A binder to this site on sulfite reductase from Rhodospirillales has to cover exposed methionine and isoleucine side chains on a short helix while accommodating the arginines that lie between them. Beside the helix, strands and loops add a mixed surface of valines, asparagine and acidic groups.

Target sequence: MKAITANRLRDGDVVFLGEGGRWVESFAEAALFARSDADAVLAAAKEKAEREQFGVDIYAFEVTEENGVPVPATMRERIRTAGPTVRTDLGKQAA

Starting design, a minibinder of 92 residues: QLSRLFALAREGKLSSSERREFMRMLREEGREMLAELDSLMRQMTPEQRAMFKEQADEFRNGFDSVDDPAGLMDFIIRLSTLIDFEKEALAQ

The predicted pose of the binder on its target:
């Protein structure tokens, strides 16, 4: 499985591609794609973001599973998904 | 394992041994990212390198002085943003 991330130009925040082509701040809301679909989804997201001048460095990353929960496969992406959107504690708030 | 360490860090509940292990993992990732930063800068013109040099030096010089997991995660997130800007500059 893969997900898509970008840095939003307006504020530099880490965002993820959600359902309906929307960018979301929480990885829990990120859409997951089969590896075979990821290239097409990424290309469409890049084209749309370029038209709207939304963000930079749009890329897909591998998502795996721990105890039935989707998690990024790499340490960098785990850190980015845990990182702060607001400065209330160690990163993006769990519910 | 790793998901547990992230959850404990989020709650501020890492034991001393868990904190050391998590810091080790974060530092290893940070070192790999600093190496990536250097590799990208080697591909740049002198003018492009000058644009990023001060920020890159700040990260290189500050890396070893970050001694808590929250600070190091924030450091890594900010470093990832610089790497993204460098990639974009090279794509120009």
């Amino acid at each position: 499985m893969k997900a898509i991330t970008a840095n939003r130009l307006r504020d530099g925040d880490v965002v993820f591609l959600g359902e309906g082509g929307r960018w979301v701040e929480s990885f829990a809301e990120a859409a997951l794609f089969a590896r075979s679909d990821a290239d097409a989804v990424l290309a469409a997201a890049k084209e749309k973001a370029e038209r709207e001048q939304f963000g930079v460095d749009i890329y897909a990353f591998e998502v795996t599973e721990e105890n039935g929960v989707p998690v990024p496969a790499t340490m960098r992406e785990r850190i980015r998904t845990a990182g702060p959107t607001v400065r209330t504690d160690l990163g993006k708030q769990a519910a | 394992q790793l998901s547990r360490l992230f959850a404990l860090a989020r709650e501020g509940k890492l034991s001393s041994s868990e904190r050391r292990e998590f810091m080790r993992m974060l530092r290893e990732e940070g070192r790999e990212m600093l190496a990536e930063l250097d590799s990208l800068m080697r591909q740049m013109t002198p003018e492009q390198r000058a644009m990023f040099k001060e920020q890159a030096d700040e990260f290189r010089n500050g890396f070893d002085s970050v001694d808590d997991p929250a600070g190091l995660m924030d450091f890594i997130i900010r470093l990832s943003t610089l790497i993204d800007f460098e990639k974009e500059a090279l794509a120009q």

No binding experiments were done, and every structure and outcome described here came from a predictive model. The starting binder met the target helix with its own helices 1, 2 and 4, and helix 4 also reached the neighboring strand and loop residues. Each variant was made from the best design so far and compared with it.

## Variant 1: R10->Y

On binder helix 1, R10 only grazed target K92. Replacing it with tyrosine left the prediction about the same, and the edit was not kept. The ring just brushed target G91, suggesting that this position lay too far out to contribute much.

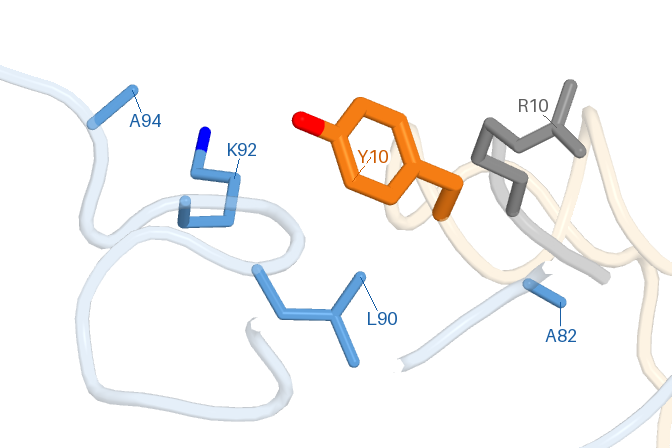
R10->Y, with the old side chain in gray, the new one in orange and target A82, L90, K92 and A94 in blue. In every panel, a dashed line is a polar contact in that particular model; the discussion ignores those that don't recur across predictions.

## Variant 2: E29->M

Binder E29, on helix 2, lay against target M75, R76 and I79 and formed a salt bridge with R76. The methionine variant was a poorer predicted binder and could not be placed reliably on the target. Methionine offers nonpolar surface but no charge, so losing the ion pair may have been the cost.

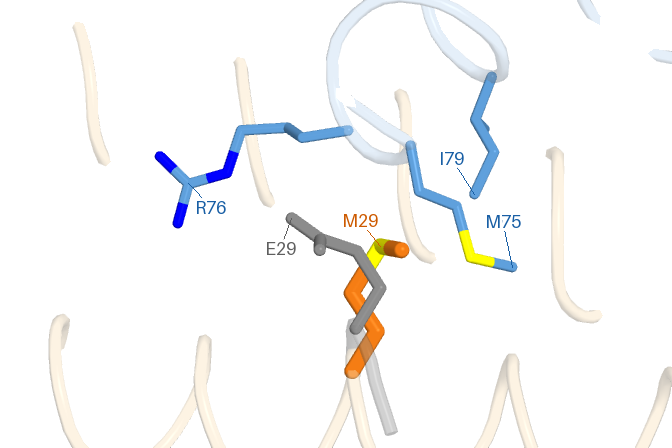
E29->M beside target M75, R76 and I79.

## Variant 3: F6->K/E88->Q

On binder helix 1, F6 nestled among target M75, R78, I79 and A82, while E88 on helix 4 touched target V56. The calculation strongly disfavored the double edit and gave no dependable binding mode. A lysine in a largely nonpolar patch, next to an arginine, is the likelier culprit, although the edits were not separated.

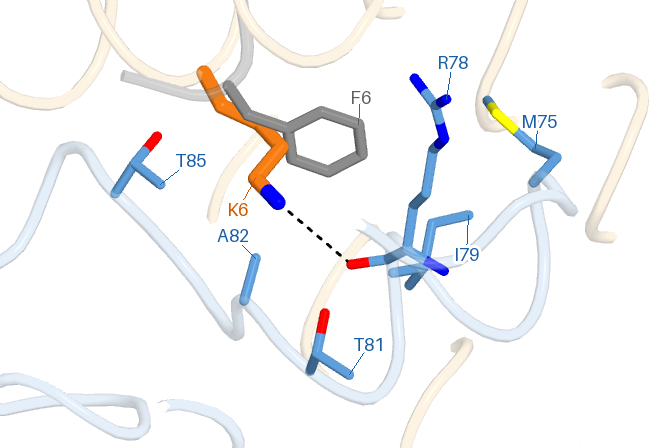
F6->K among target M75, R78, I79 and A82.

## Variant 4: R10->K/I77->V

Binder R10 skimmed target K92, and I77 on helix 4 rested on target I79 and G83. Shortening both made no appreciable difference in silico, so the starting design stayed. K10 found no lasting partner and V77 touched target R80, while binder D84 lost its salt bridge to that arginine and E88 left target V56. The contacts do not explain why these losses were tolerated.

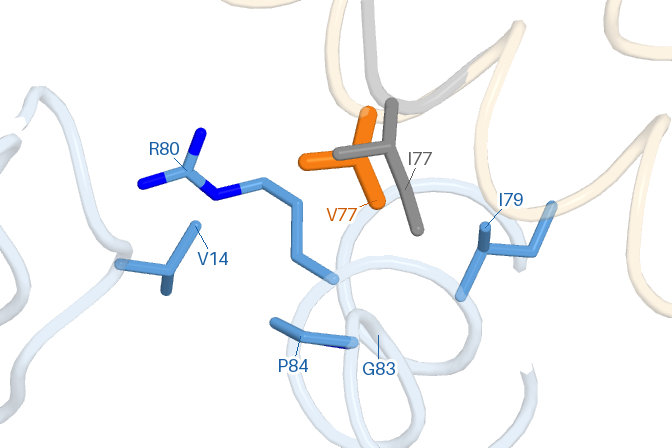
I77->V near target V14, I79, R80 and G83.

## Variant 5: S3->W/F6->W

Two tryptophans went into binder helix 1, where S3 hydrogen-bonded to target E66 and R78 and F6 covered the target helix. This variant underperformed badly in silico, with no trustworthy model of the complex. The bulky rings probably crowded a close-fitting surface, but either could have been responsible.

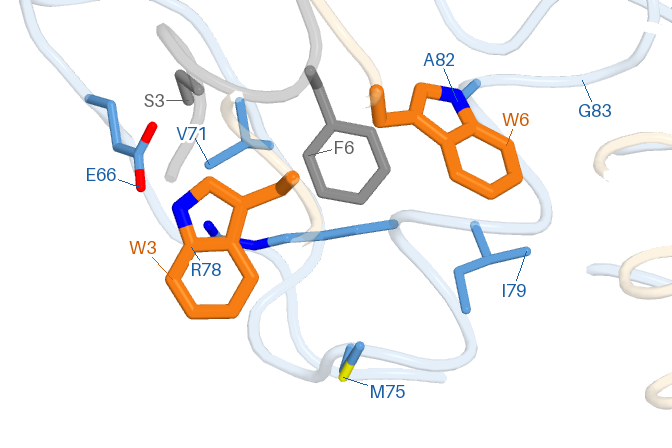
S3->W/F6->W with target E66, M75, R78, I79 and A82.

## Variant 6: S3->N/S80->Y

Both binder serines made hydrogen bonds, S3 to target E66 and R78, and S80, on helix 4, to target R80. Changing them together gave a poorer predicted binder whose placement was uncertain. Tyrosine may have been too large for the space beside the target's R80, though this pair alone could not establish that.

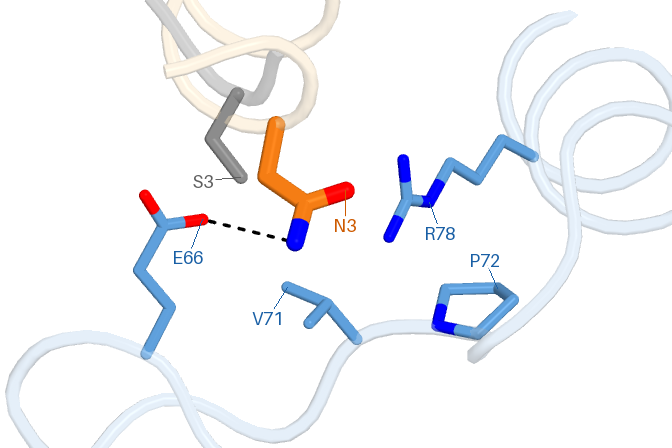
S3->N near target E66, V71, P72 and R78.

## Variant 7: I77->Y

Binder I77, in contact with target I79 and G83, became a tyrosine. The calculation favored this edit, and it was carried forward. Y77 retained both partners and spread onto target V14, R80 and P84. Farther along helix 4, K87 met target D57 and E88 hydrogen-bonded to its backbone. The broad ring seemed to fill space that isoleucine and valine had left open.

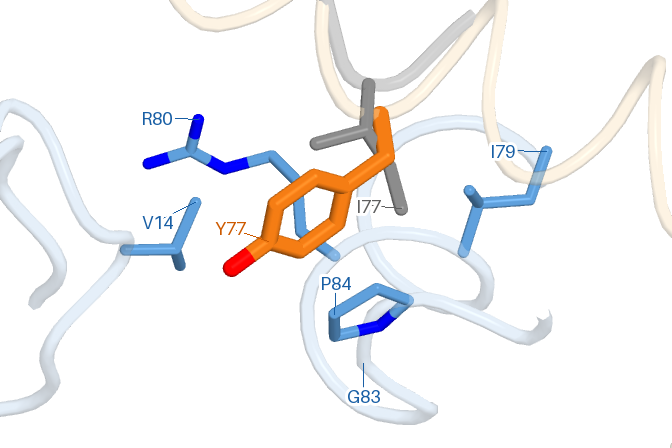
I77->Y among target V14, I79, R80, G83 and P84.

## Variant 8: Y77->Q

Glutamine replaced the binder tyrosine that spanned target V14, I79, R80, G83 and P84. The result was a far poorer predicted binder, with no reliable docking arrangement. A flexible polar side chain presumably could not stand in for a flat ring on this surface.

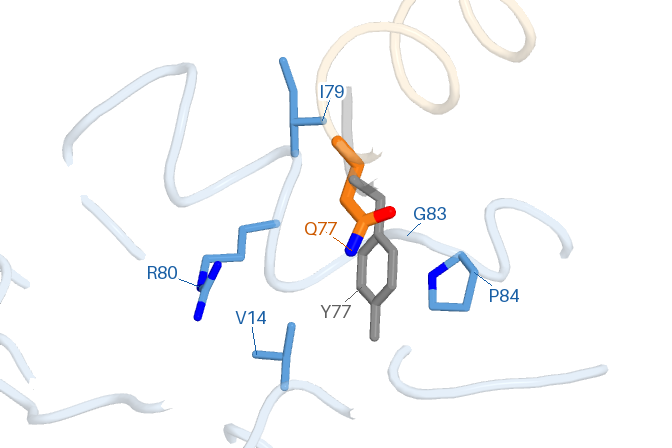
Y77->Q with target V14, I79, R80, G83 and P84.

## Variant 9: S3->N

This time binder S3, the hydrogen-bond partner of target E66 and R78, was changed alone. The variant was level with the best design so far in silico and was not adopted. N3 preserved both bonds and leaned on E66, and binder R10 reached target A82. This tolerance points to S80->Y as the trouble in variant 6, although the background differed at position 77.

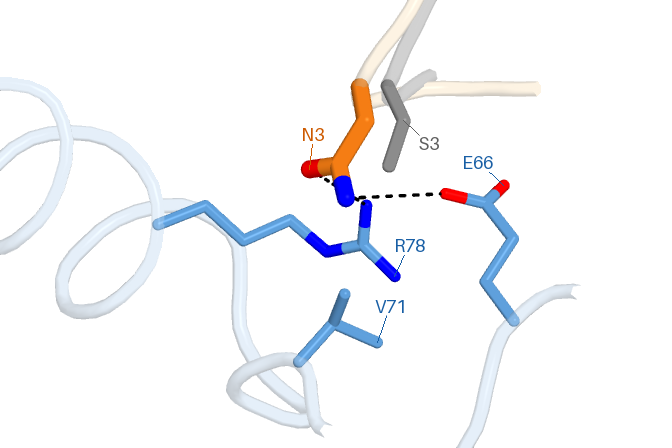
S3->N beside target E66, V71 and R78.

## Variant 10: D84->S

On binder helix 4, D84 touched target N7 and D57, pairing with target R80 but sitting close to the negative charge of D57. Serine outperformed it in silico and was kept. S84 hydrogen-bonded to both N7 and D57, and binder Y77 gained a hydrogen bond to target D13. Relieving repulsion with a small neutral residue was apparently worth more than the salt bridge.

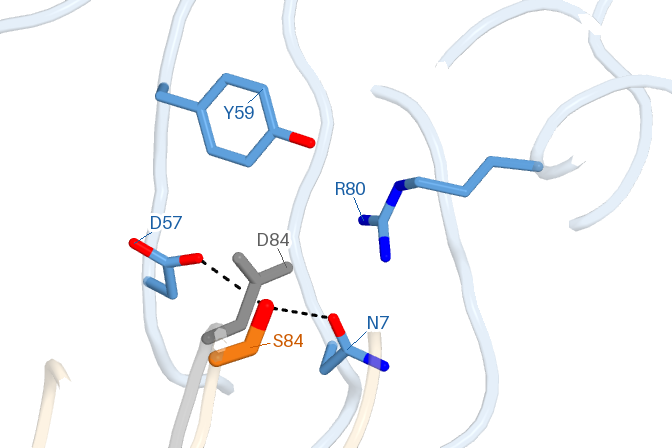
D84->S with target N7, D57, Y59 and R80.

## Variant 11: E36->P

E36 on binder helix 2 formed a salt bridge with target R76. Proline here was disfavored by the calculation. It made no stable contact, binder E29 lost its own bridge to R76, and M33 no longer lay against that arginine, although binder K87 gained a bridge to target D57. Proline lacks both the charge and a backbone amide hydrogen, so it may also have distorted the helix.

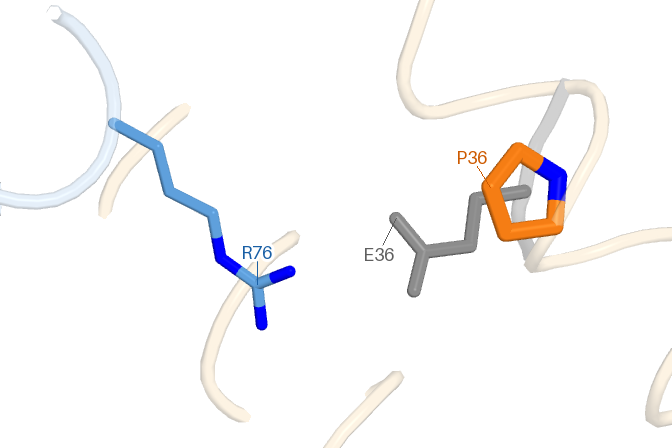
E36->P opposite target R76.

## Variant 12: S3->K/R78->N

Binder S3 bonded to target E66 and R78, while the binder's own R78, on helix 4, sat near the like charge of target R87. The calculation had no clear preference, and neither edit was kept. K3 held E66 through a backbone hydrogen bond, and N78 had no regular partner. Binder F6, L26 and D74 gained contacts with target A82, I79 and T85, respectively, so gains and losses may have canceled.

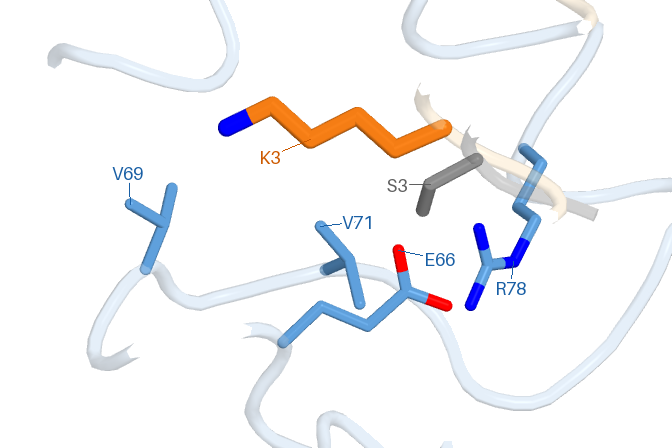
S3->K near target E66, V69, V71 and R78.

## Variant 13: E36->D/M73->Y

Binder E36 paired with target R76, and M73 on helix 4 touched target I79. Together the edits underperformed in silico. Yet D36 kept the salt bridge, and Y73 hydrogen-bonded to the backbone of target I79 and G83 while also covering A82, P84 and T85. These contacts do not account for the result, a reminder that a fuller interface need not be favored.

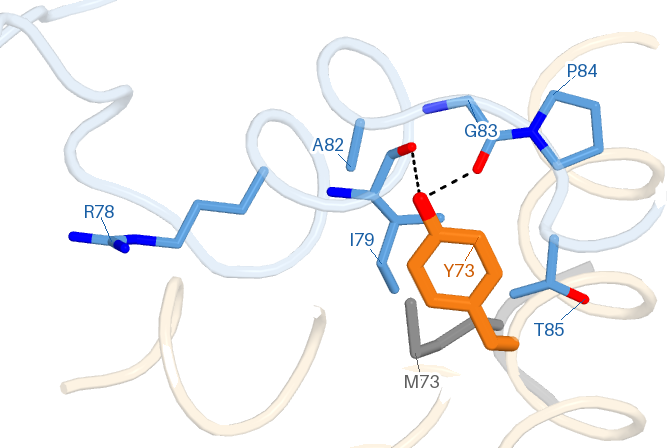
M73->Y against target I79, A82, G83, P84 and T85.

## Variant 14: Y77->S

Binder Y77 now hydrogen-bonded to target D13 as well as covering V14, I79, R80, G83 and P84. Serine made the design a poorer predicted binder. It scarcely reached V14 and I79, and new packing by binder L26 and T81 did not compensate. A hydroxyl without the ring was probably too short to serve.

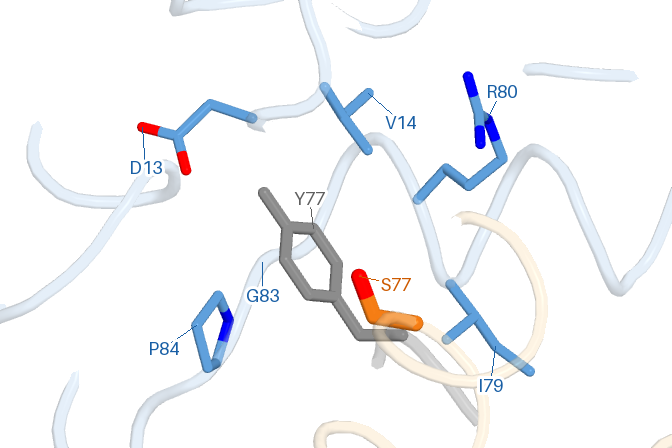
Y77->S with target D13, V14, I79, R80 and P84.

## Variant 15: S80->D

Binder S80 lay against target R80 and hydrogen-bonded to it. Aspartate fared about equally in the calculation, so serine remained. D80 formed salt bridges with target R76 and R80, and binder R10 and F22 gained contacts. However, binder E29 lost its bridge to R76, and Y77 and T81 lost hydrogen bonds to target D13 and N7. The new charge seems mostly to have redistributed interactions.

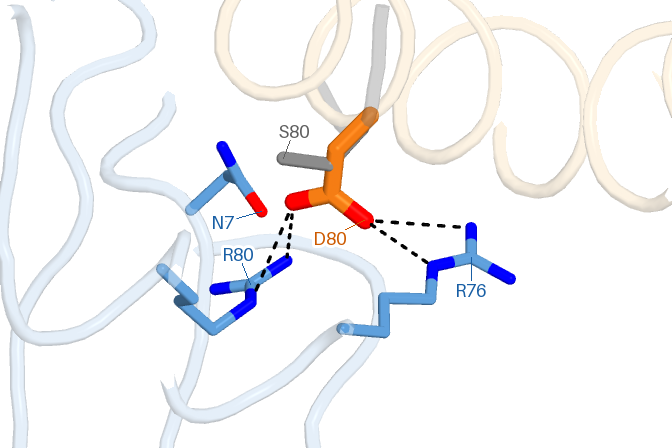
S80->D near target N7, R76 and R80.

## Variant 16: S84->R

Arginine replaced binder S84, which hydrogen-bonded to target N7 and D57. The calculation disfavored the change. R84 formed a salt bridge with D57 and touched target N7 and Y59, but gave up the serine's hydrogen bonds. Despite its complementary charge, it was probably too bulky for this spot.

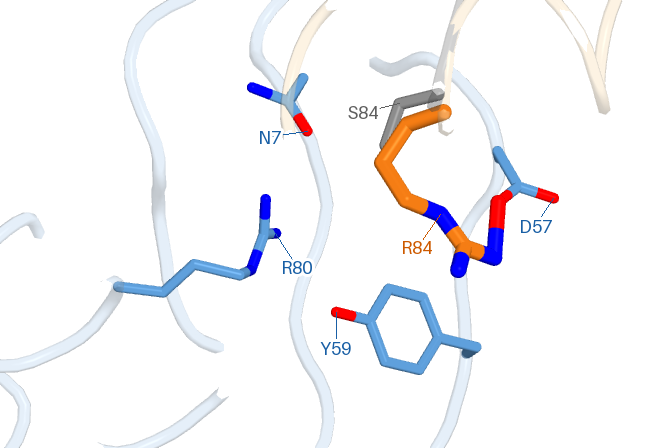
S84->R among target N7, D57, Y59 and R80.

## Variant 17: I76->L

I76 on binder helix 4 rested against target I79. Its isomer leucine gave a better predicted binder, which became the best design so far. L76 touched the same residue, while binder F6, L26 and M73 gained packing with target A82, I79 and T85, respectively. Leucine branches farther from the backbone and suits helices well, which may have let the surrounding interface settle.

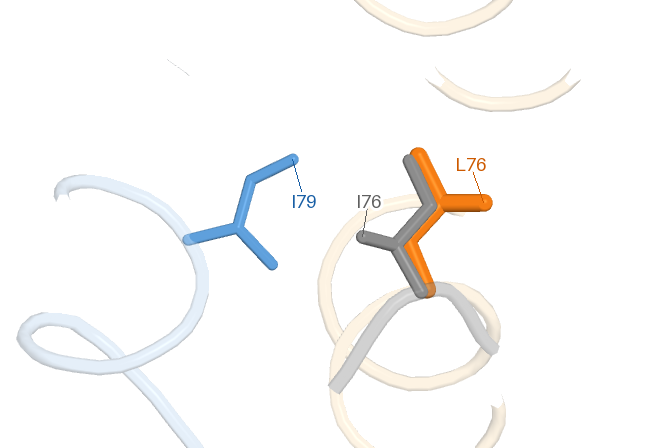
I76->L next to target I79.

## Variant 18: S84->A

This edit removed the hydroxyl with which binder S84 bonded to target N7 and D57. Predicted binding was essentially unchanged, and serine was retained. A84 still touched both residues without those bonds. The gain in variant 10 therefore probably owed more to a small, uncharged side chain than to hydrogen bonding.

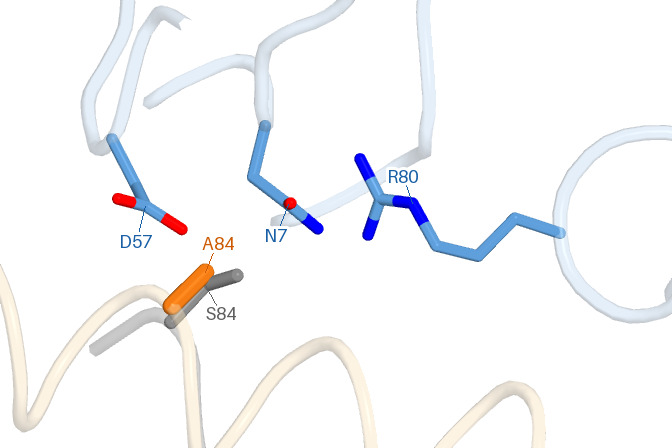
S84->A beside target N7, D57 and R80.

## Variant 19: E36->D/E88->A

Two binder glutamates were shortened: E36, paired with target R76, and E88, lying on target V56. The variant outperformed the best design so far in silico, and both edits were kept. D36 and A88 held the same partners, while binder K87 left the vicinity of target R76 and formed a salt bridge with target D57. Removing a neighboring acid may have freed that lysine, but neither edit was tested alone.

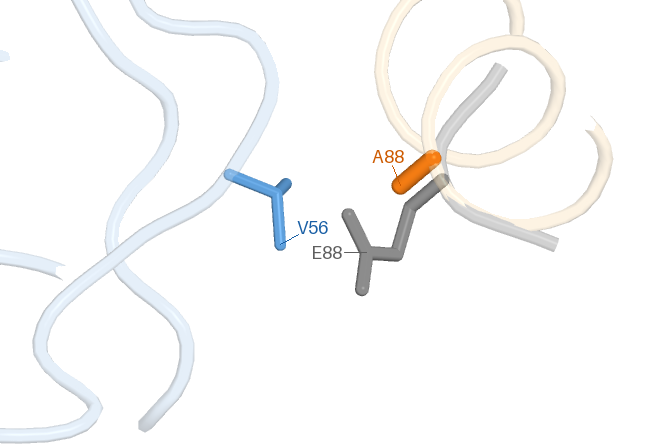
E88->A against target V56.

## What the target wants

The best design overall was variant 19, carrying E36->D/I76->L/I77->Y/D84->S/E88->A. It was a far better predicted binder than the start, with a confidently modelled interface.

Final sequence: QLSRLFALAREGKLSSSERREFMRMLREEGREMLADLDSLMRQMTPEQRAMFKEQADEFRNGFDSVDDPAGLMDFLYRLSTLISFEKAALAQ

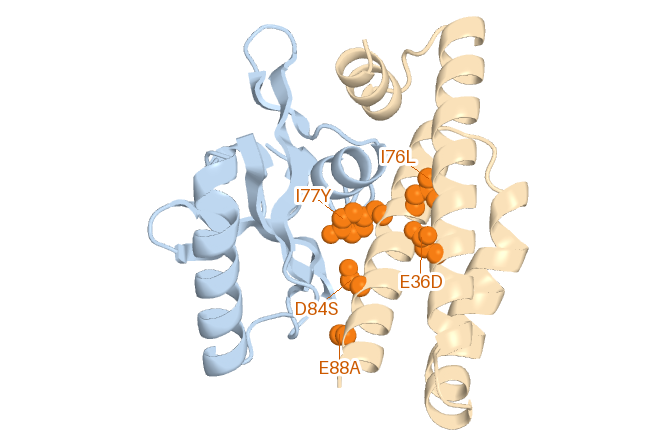
The final complex, with the target in pale blue, the binder in pale orange and side chains that differ from the start as orange spheres.

The predictions favor a nonpolar cover over target M75 and I79, supplied by binder L2, F6, F22, L26 and L76, with leucine preferred to isoleucine at 76. At binder position 77 they favor tyrosine, whose ring finally lay across target V14, R80, G83 and P84, with a hydrogen bond to the V14 backbone. Glutamine and serine were poor substitutes.

Around this core, the calculation favors acids at binder positions 29 and 36 facing target R76, and a small neutral residue, serine or alanine, at 84 against target N7 and D57. In the best model, binder K87 paired with D57 while F85 and A88 covered target V56. Binder position 3 accepted several polar side chains near target E66, position 80 accepted serine or aspartate, and position 10 seemed to matter little.

The predictions argue against aspartate or arginine at binder position 84, methionine at 29 and proline at 36. Lysine at 6, tryptophan at 3 or 6, and tyrosine at 73 or 80 are also suspect, though each was seen only alongside another edit. On this surface, an added salt bridge or hydrogen bond did not by itself improve predicted binding, and the size of a side chain and the charges around it appeared to matter more.